The starting design is a 120-residue nanobody, modelled against a carrier domain-containing protein, or possibly one domain of it.

Target sequence: MGLDTVELVICIEKEFAIHIADQDAAQIFTVGQLCAYIELCQFTAHGFAVASQDSIYRRVVQILVGEFGIPAKKINRSARFIDDLGLD

Starting nanobody: QVQLQESGGGLVQPGGSLRLSCTASESITIIVTMGWYRQISGKERELVARIITIDDRTDYSDSVKGRFTITRDNTKNTVYLQMNSLKRGDTAVYYCNARGIVGYGAANIWGQGTQVTVSS

The two are predicted to dock like this:
């Protein structure tokens, strides 16, 4: 796991106030999977989704664009962090 | 195809025991919760027991506490519901439920249901 992916996990944990277990992080390869995991963590804590799916996606995109300099046009739910978005 | 494979239901006398099992397909790449709901005829589906996988916390309905036990086999994506001291009021269709990731999205997945009948 490279420095970019560790930094992404930290950014996401802070932004959404969640913990991403290491074993789960190792199985999250795409933007959509990350968004899904965040939604599921909110269900576990509250019994319902606090933020909408689109709100979660938009906030994740903002992190990828803002913190990692990834062009927004490259980002979609099927985009892989390493292979498609170039994170290390 | 089948995302949750259930087994273990049937007919049992009051005071008897049954063990349900449910195995999640590998197509569910991360499971966050897994457990059982039931639908008693004429009533809405209700929680019976569930495991939250990140911390192995369990939730039980009050009606089954002390009689039912949910356990998980981490190596097999399988949960078991041990049902002891069964009562006629436990007669229901029992549905396995999992919340997890399928493809690129969150999914709330249900089994086809397993009939449990408690009758003398």
């Amino acid at each position: 796991m490279g420095l970019d992916t560790v930094e992404l996990v930290i950014c996401i944990e802070k932004e959404f106030a969640i913990h991403i277990a290491d074993q789960d992080a190792a199985q999250i390869f795409t933007v959509g999977q990350l968004c899904a995991y965040i939604e599921l963590c909110q269900f576990t804590a509250h019994g319902f989704a606090v933020a909408s799916q689109d709100s979660i996606y938009r906030r994740v995109v903002q992190i990828l664009v803002g913190e990692f300099g990834i062009p927004a046009k490259k980002i979609n739910r099927s985009a892989r962090f390493i292979d498609d978005l170039g994170l290390d | 195809q089948v995302q949750l494979q259930e087994s273990g239901g049937g007919l049992v006398q009051p005071g008897g025991s049954l063990r349900l099992s449910c195995t999640a397909s590998e197509s569910i790449t991360i499971i966050v919760t897994m457990g059982w709901y039931r639908q008693i005829s004429g009533k809405e589906r209700e929680l019976v027991a569930r495991i939250i996988t990140i911390d192995d916390r369990t939730d039980y309905s009050d009606s089954v506490k002390g009689r039912f036990t949910i356990t998980r086999d981490n190596t097999k994506n399988t949960v078991y519901l041990q049902m002891n001291s069964l009562k006629r009021g436990d007669t229901a269709v029992y549905y396995c439920n999992a919340r997890g990731i399928v493809g690129y999205g969150a999914a709330n997945i249900w089994g086809q249901g397993t009939q449990v009948t408690v009758s003398s």

Residues are numbered sequentially along each chain, with no antibody scheme. The nanobody lies along a target helix that presents Q33, A36, Y37, L40, F43 and T44. From CDR1, I30 rests against target D24, Q27, I28 and Y37, and V32 against L40. From CDR2, I52 meets target T44. CDR3 sets R99 on target F43, I101 on Q33, A36 and Y37, A106 on A36 and L40, and Y104 on loop residues T30 and S78.

All structures and binding effects here are computed, with a model's interface score standing in for measurement. Each design is compared with its parent, the best design up to that point.

## Design 1

What happens when CDR3 takes G to R at position 100 and G to P at position 103? The design is predicted to bind far worse, and the model finds no reliable pose. The parent's glycines only graze target L40 and Q33, respectively. They may supply backbone freedom, or sit where larger side chains have no room.

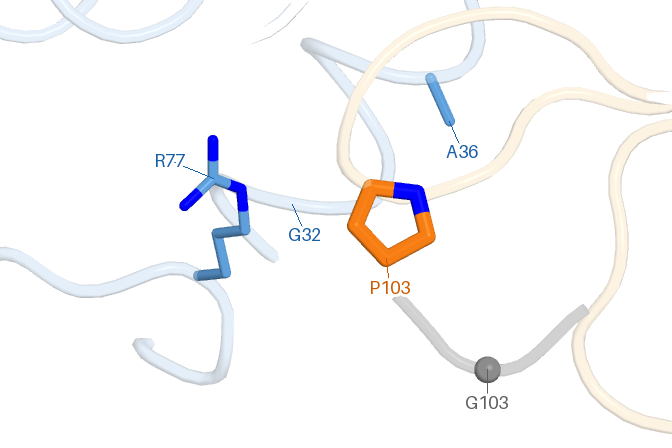
G to P at position 103, overlaid on the parent's pose near target G32, A36 and R77, with the old side chain gray, the new one orange and target residues blue. Only one of the repeated predictions is pictured each time, with dashes for its possible hydrogen bonds; some don't hold up in repeat predictions, and the text doesn't count them.

## Design 2

How does CDR3 respond to I to F at position 101 and G to F at position 103? The predicted effect is strongly negative, with no trustworthy placement. The parent's I101 already lies against target Q33, A36 and Y37, and G103 skims Q33, so two rings could crowd this stretch of helix.

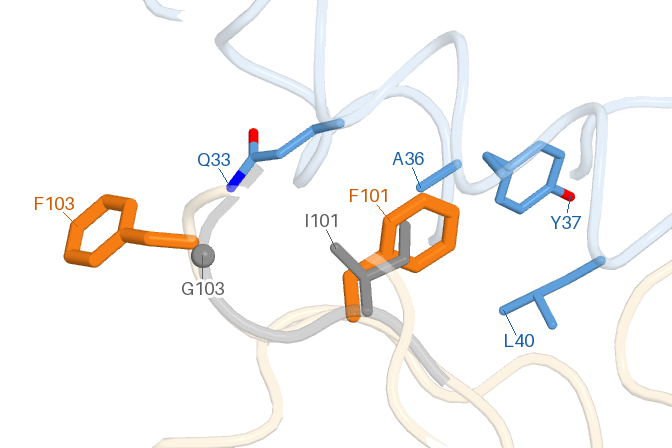
I to F at position 101 and G to F at position 103, with target Q33, A36, Y37 and L40.

## Design 3

What follows from T to D at position 29, I to P at 54, R to F at 99 and G to R at 103? The design is far inferior by the score, and its pose is uncertain. Of the replaced residues, only R99 has a substantial contact, with target F43. With all three CDRs altered, the cause cannot be singled out.

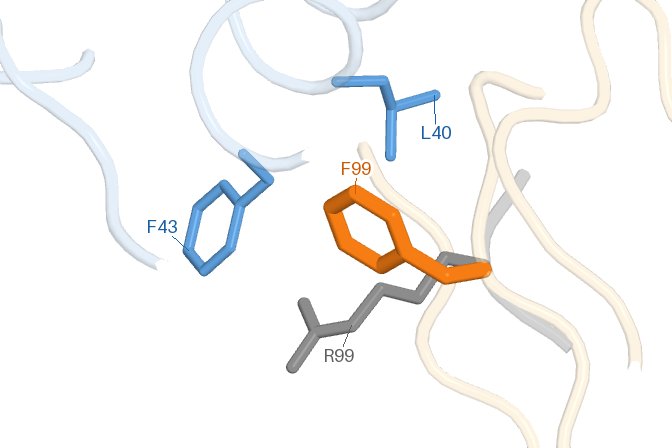
R to F at position 99, overlaid on the parent's pose beside target L40 and F43.

## Design 4

Consider T to S at position 33, G to A at 100, Y to S at 104 and G to D at 105: which way does the prediction move? The modelled interaction gets weaker. Binder Y104 lies against target T30 and S78, whereas serine only brushes T30, G32, Q33 and A36. The other substitutions keep their faint contacts. Binder I54 gains target A21, apparently too little to compensate.

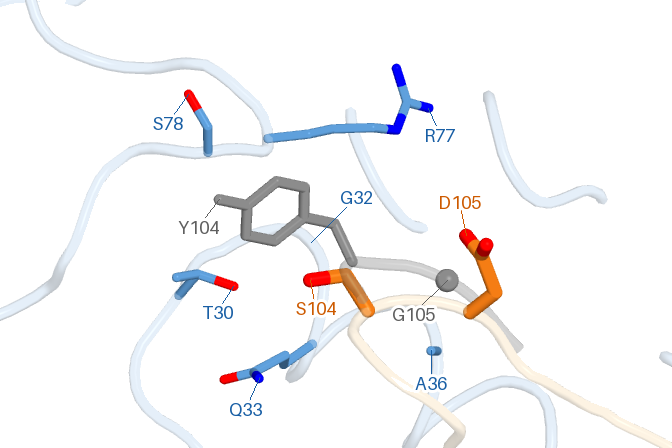
Y to S at position 104 and G to D at position 105, with target T30, G32, Q33, A36, R77 and S78.

## Design 5

What comes of T to R at position 29, I to L at 30, G to E at 105 and A to S at 107? Predicted binding is much worse. Yet binder L30 keeps all of isoleucine's partners, R29 hydrogen-bonds to the backbone of target Q27, and A106 gains target E39. Binder E105 merely grazes target A36, and S107 has no steady partner. These contacts do not explain the drop.

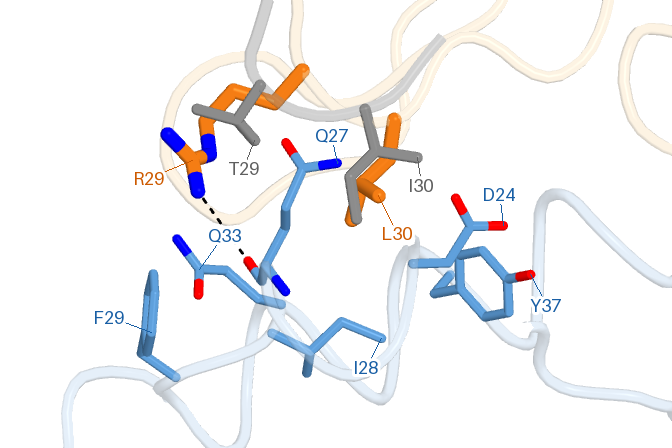
I to L at position 30 and T to R at position 29, with target D24, Q27, I28, F29, Q33 and Y37.

## Design 6

How does CDR3 fare with R to Y at position 99 and G to P at position 100? The predicted effect is sharply negative, and no dependable pose emerges. Arginine's long side chain, which lies on target F43, gives way to a rigid ring. Next door, near target L40, proline restricts the backbone and may distort the loop.

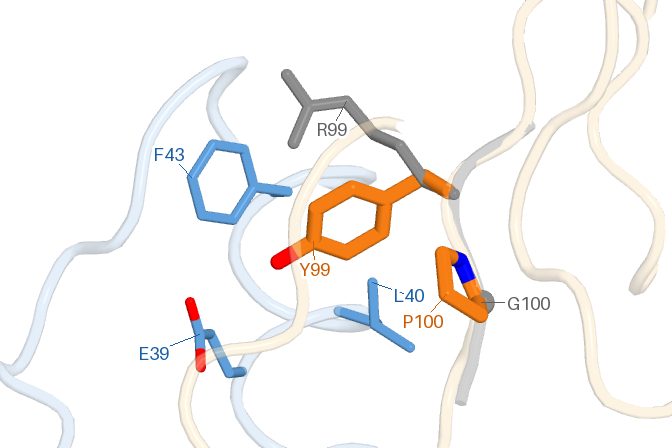
R to Y at position 99 and G to P at position 100, overlaid on the parent's pose with target E39, L40 and F43.

## Design 7

What about I to P at position 30, T to S at 33, R to K at 99 and G to F at 103? By the score this is far inferior, and the model cannot place it confidently. Proline probably cannot cover target D24, Q27, I28 and Y37 as isoleucine does, but the substitutions beside target T44, F43 and Q33 could also contribute.

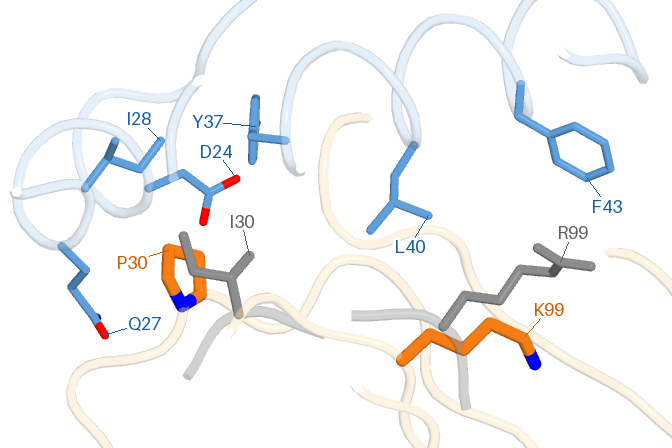
I to P at position 30 and R to K at position 99, with target D24, Q27, I28, Y37, L40 and F43.

## Design 8

What do I to V at position 101 and Y to N at position 104 do to CDR3? The design is predicted to bind better, and it becomes the parent. The shorter V101 keeps target Q33 and A36 but releases Y37. Where tyrosine simply rested on target T30 and S78, asparagine hydrogen-bonds to both and sits against G32. Its amide seems suited to these polar loop residues, though the two substitutions share the credit.

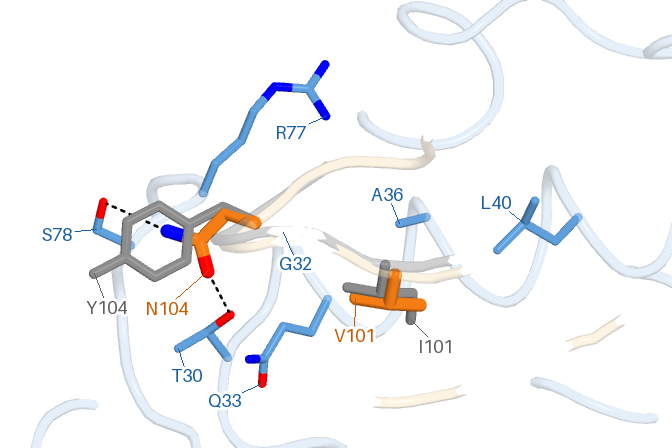
Y to N at position 104 and I to V at position 101, with target T30, G32, Q33, A36, L40, R77 and S78.

## Design 9

Where do R to K at position 99 and N to G at position 104 lead? The modelled interaction becomes much weaker. Lysine still lies on target F43, but glycine loses the hydrogen bonds to target T30 and S78 and only skims G32, Q33 and A36. The missing amide is the likelier cause, although lysine may also cost something.

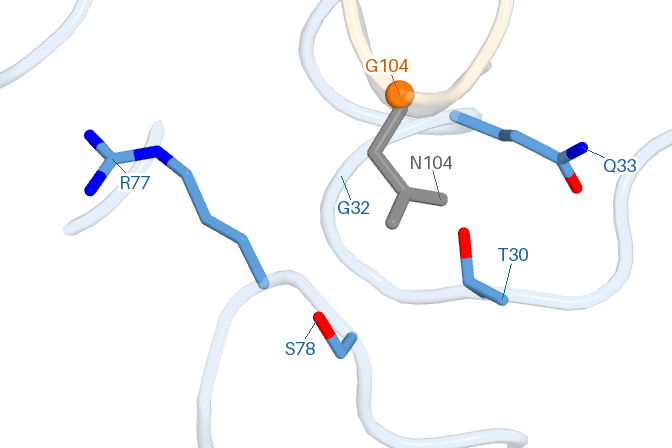
N to G at position 104, with target T30, G32, Q33, R77 and S78.

## Design 10

What results from V to A at position 32 and T to I at position 58? This design is superior by the score and takes over as the parent. In CDR1, the outgoing valine reaches target Y37 and L40, while alanine keeps only L40. In CDR2, position 58 has no steady contact before or after. However, binder I54 gains target C41 and R57 hydrogen-bonds to the backbone of target T44, suggesting that CDR2 settles differently.

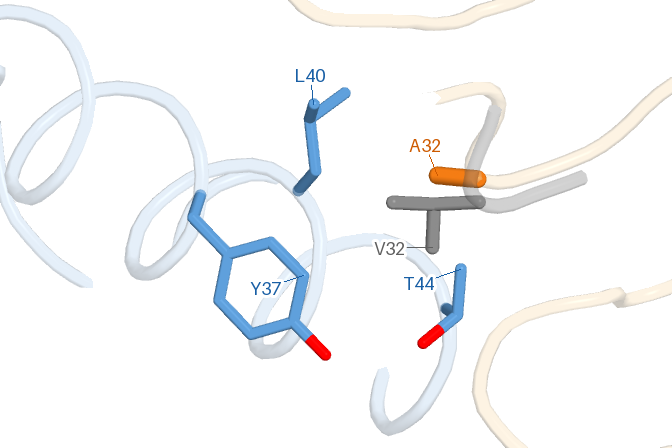
V to A at position 32, with target Y37, L40 and T44.

## Design 11

How do T to M at position 33, I to N at 52, N to S at 104 and A to G at 106 play out? The design is predicted to bind much worse and lacks a reliable pose. It replaces the residues that rest on target T44, hydrogen-bond to T30, and cover A36 and L40. Disturbing several supports at once may be too much.

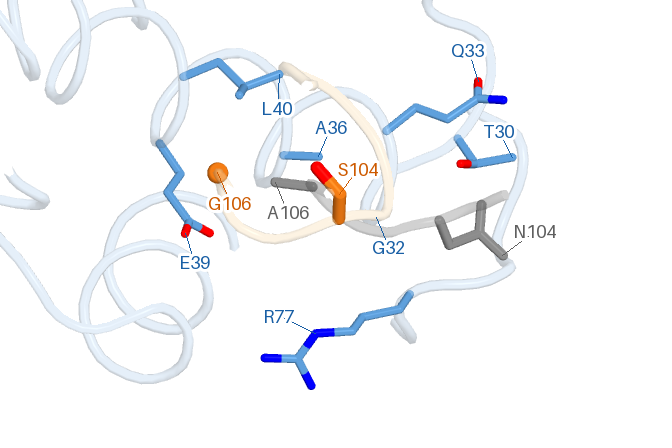
N to S at position 104 and A to G at position 106, overlaid on the parent's pose with target T30, G32, Q33, A36, E39, L40 and R77.

## Design 12

What is the effect of A to V at position 32 with T to M at position 53? Predicted binding is essentially unchanged, so the parent stays. Binder V32 adds target Y37 to L40, and V101 also reaches Y37, while position 53 remains without a steady partner. Either alanine or valine seems acceptable beside target L40.

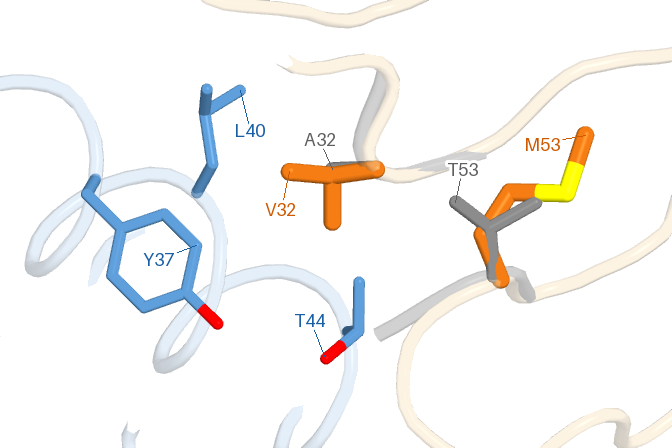
A to V at position 32 and T to M at position 53, with target Y37, L40 and T44.

## Design 13

What do I to F at position 54, R to Y at 99, V to I at 101 and A to I at 106 bring? The predicted effect is negative. Binder F54 adds target T44, Y99 adds L40, I106 adds E39, and I101 trades Q33 for Y37 and L40. The broader contact does not account for the decline, though four residues converging on target L40 may be a poor fit.

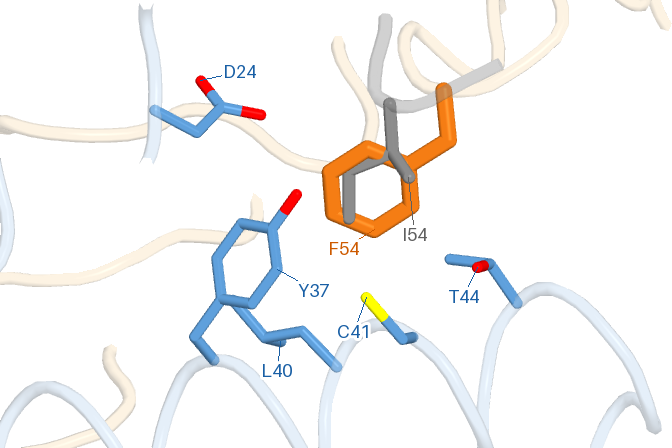
I to F at position 54, with target D24, Y37, L40, C41 and T44.

## Design 14

How does the nanobody take I to M at position 30 and G to H at position 105? It is inferior by the score. Methionine keeps target D24, Q27, I28 and Y37, histidine only brushes A36 and R77, and binder V101 loses target Q33. Since leucine also kept those partners in a design that fell back, isoleucine's particular shape may matter, though neither replacement is tested alone.

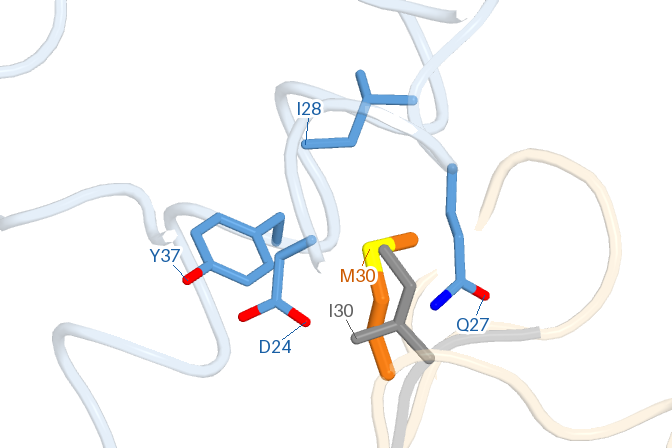
I to M at position 30, with target D24, Q27, I28 and Y37.

## Design 15

What happens with I to P at position 31, A to V at 32, I to S at 54 and G to E at 100? The modelled interaction gets far weaker. Serine gives up isoleucine's hold on target Y37, L40 and C41, and binder A106 loses target A36. Binder T29 and T33 gain target Q27 and T44, respectively, and V32 and V101 gain Y37. Proline, which has no steady contact, might strain CDR1, while glutamate puts a charge beside hydrophobic target L40.

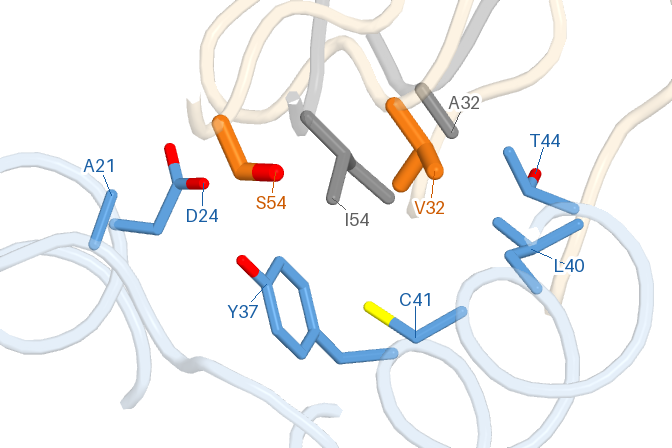
I to S at position 54 and A to V at position 32, with target A21, D24, Y37, L40, C41 and T44.

## Design 16

How does CDR1 respond to A to G at position 32 and T to S at position 33? Predicted binding is worse. Glycine only grazes target L40 and T44, and serine loses threonine's light touch on T44. Binder I30 loses target D24, and A106 trades target L40 for E39. Removing two methyl groups plausibly loosens the fit around L40.

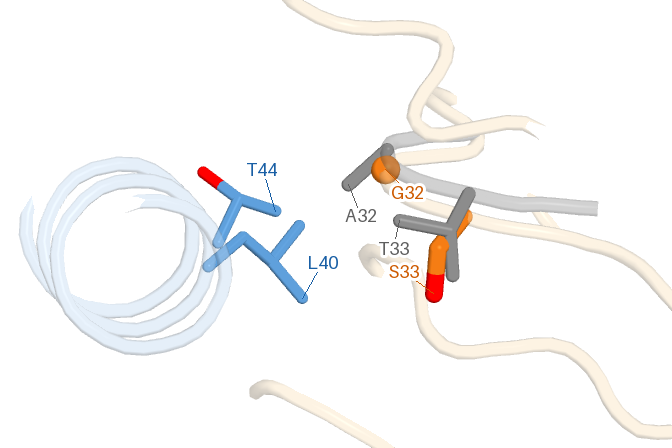
A to G at position 32 and T to S at position 33, with target L40 and T44.

## Design 17

What follows from I to S at position 54, R to S at 57, G to A at 100 and G to D at 105? The predicted effect is negative. Neither serine holds a steady contact, so CDR2 loses target Y37, L40 and C41 along with the backbone hydrogen bond to T44. Binder A100 and D105 still only skim target L40 and A36, and A106's new contact with target E39 apparently cannot compensate.

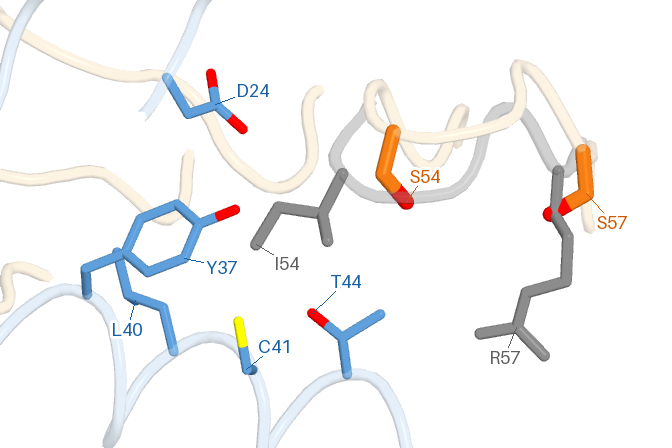
I to S at position 54 and R to S at position 57, with target D24, Y37, L40, C41 and T44.

## Design 18

What comes of A to V at position 32, I to S at 54, D to G at 56 and G to Y at 105? The design is predicted to bind better and is carried forward. Where glycine grazed target A36, tyrosine lies against R77, a pairing that suits an aromatic ring. Binder V32 regains target Y37, T33 settles on T44, and A106 adds E39. Position 56 has no steady contact either way.

The gain comes even though binder S54 gives up target Y37, L40 and C41, and R57 loses its hydrogen bond. Those contacts therefore seem dispensable here, and their loss may not explain the earlier declines with S54. Y105 is a plausible contributor, but it is not isolated.

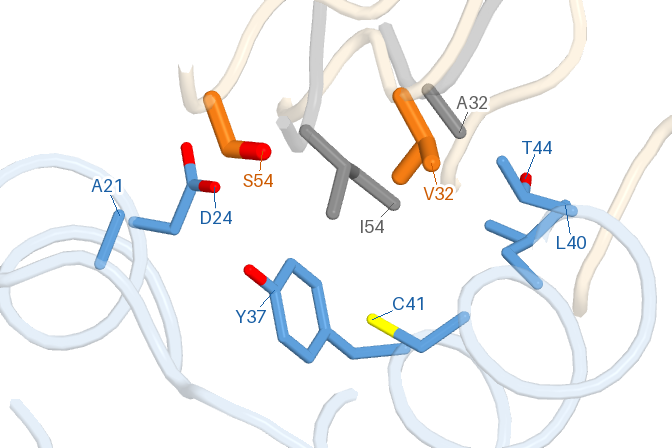
I to S at position 54 and A to V at position 32, with target A21, D24, Y37, L40, C41 and T44.

## What the predictions favor

Design 18 is the best overall, with a confidently modelled interface and far better predicted binding than the start. It carries S54, G56, I58, V101, N104 and Y105, with position 32 back at valine.

Final nanobody: QVQLQESGGGLVQPGGSLRLSCTASESITIIVTMGWYRQISGKERELVARIITSDGRIDYSDSVKGRFTITRDNTKNTVYLQMNSLKRGDTAVYYCNARGVVGNYAANIWGQGTQVTVSS

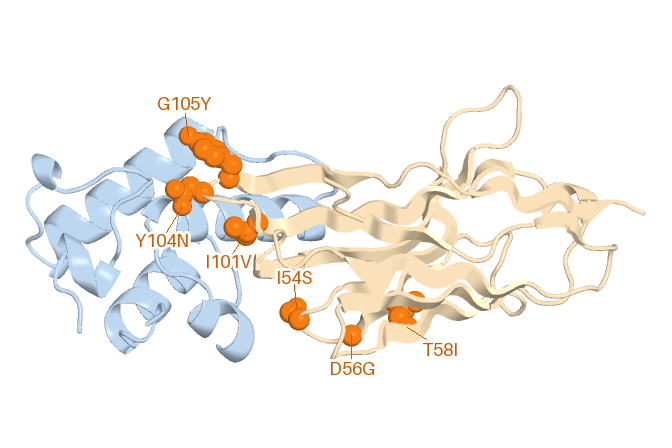
The final complex, with the target pale blue, the binder pale orange and side chains that differ from the start as orange spheres.

The predictions favor compact, mostly nonpolar side chains along the target helix: valine or alanine at binder position 32 for L40, V101 for Q33 and A36, A106 for A36, E39 and L40, and T33 and I52 for T44. Binder I30 covers target D24, Q27, I28 and Y37, and R99 lies on F43. At the target loops, the favored residues are asparagine at 104, hydrogen-bonding to T30 and S78, and tyrosine at 105, against R77.

Because substitutions always came in groups, the cautions are patterns. Every design that replaces binder I30, R99, G100 or G103 is predicted to bind worse, as is every one with a new CDR proline, an acidic residue at 105, or serine or glycine at 104. The predictions favor leaving both CDR3 glycines at 100 and 103 in place and avoiding extra bulk against the helix.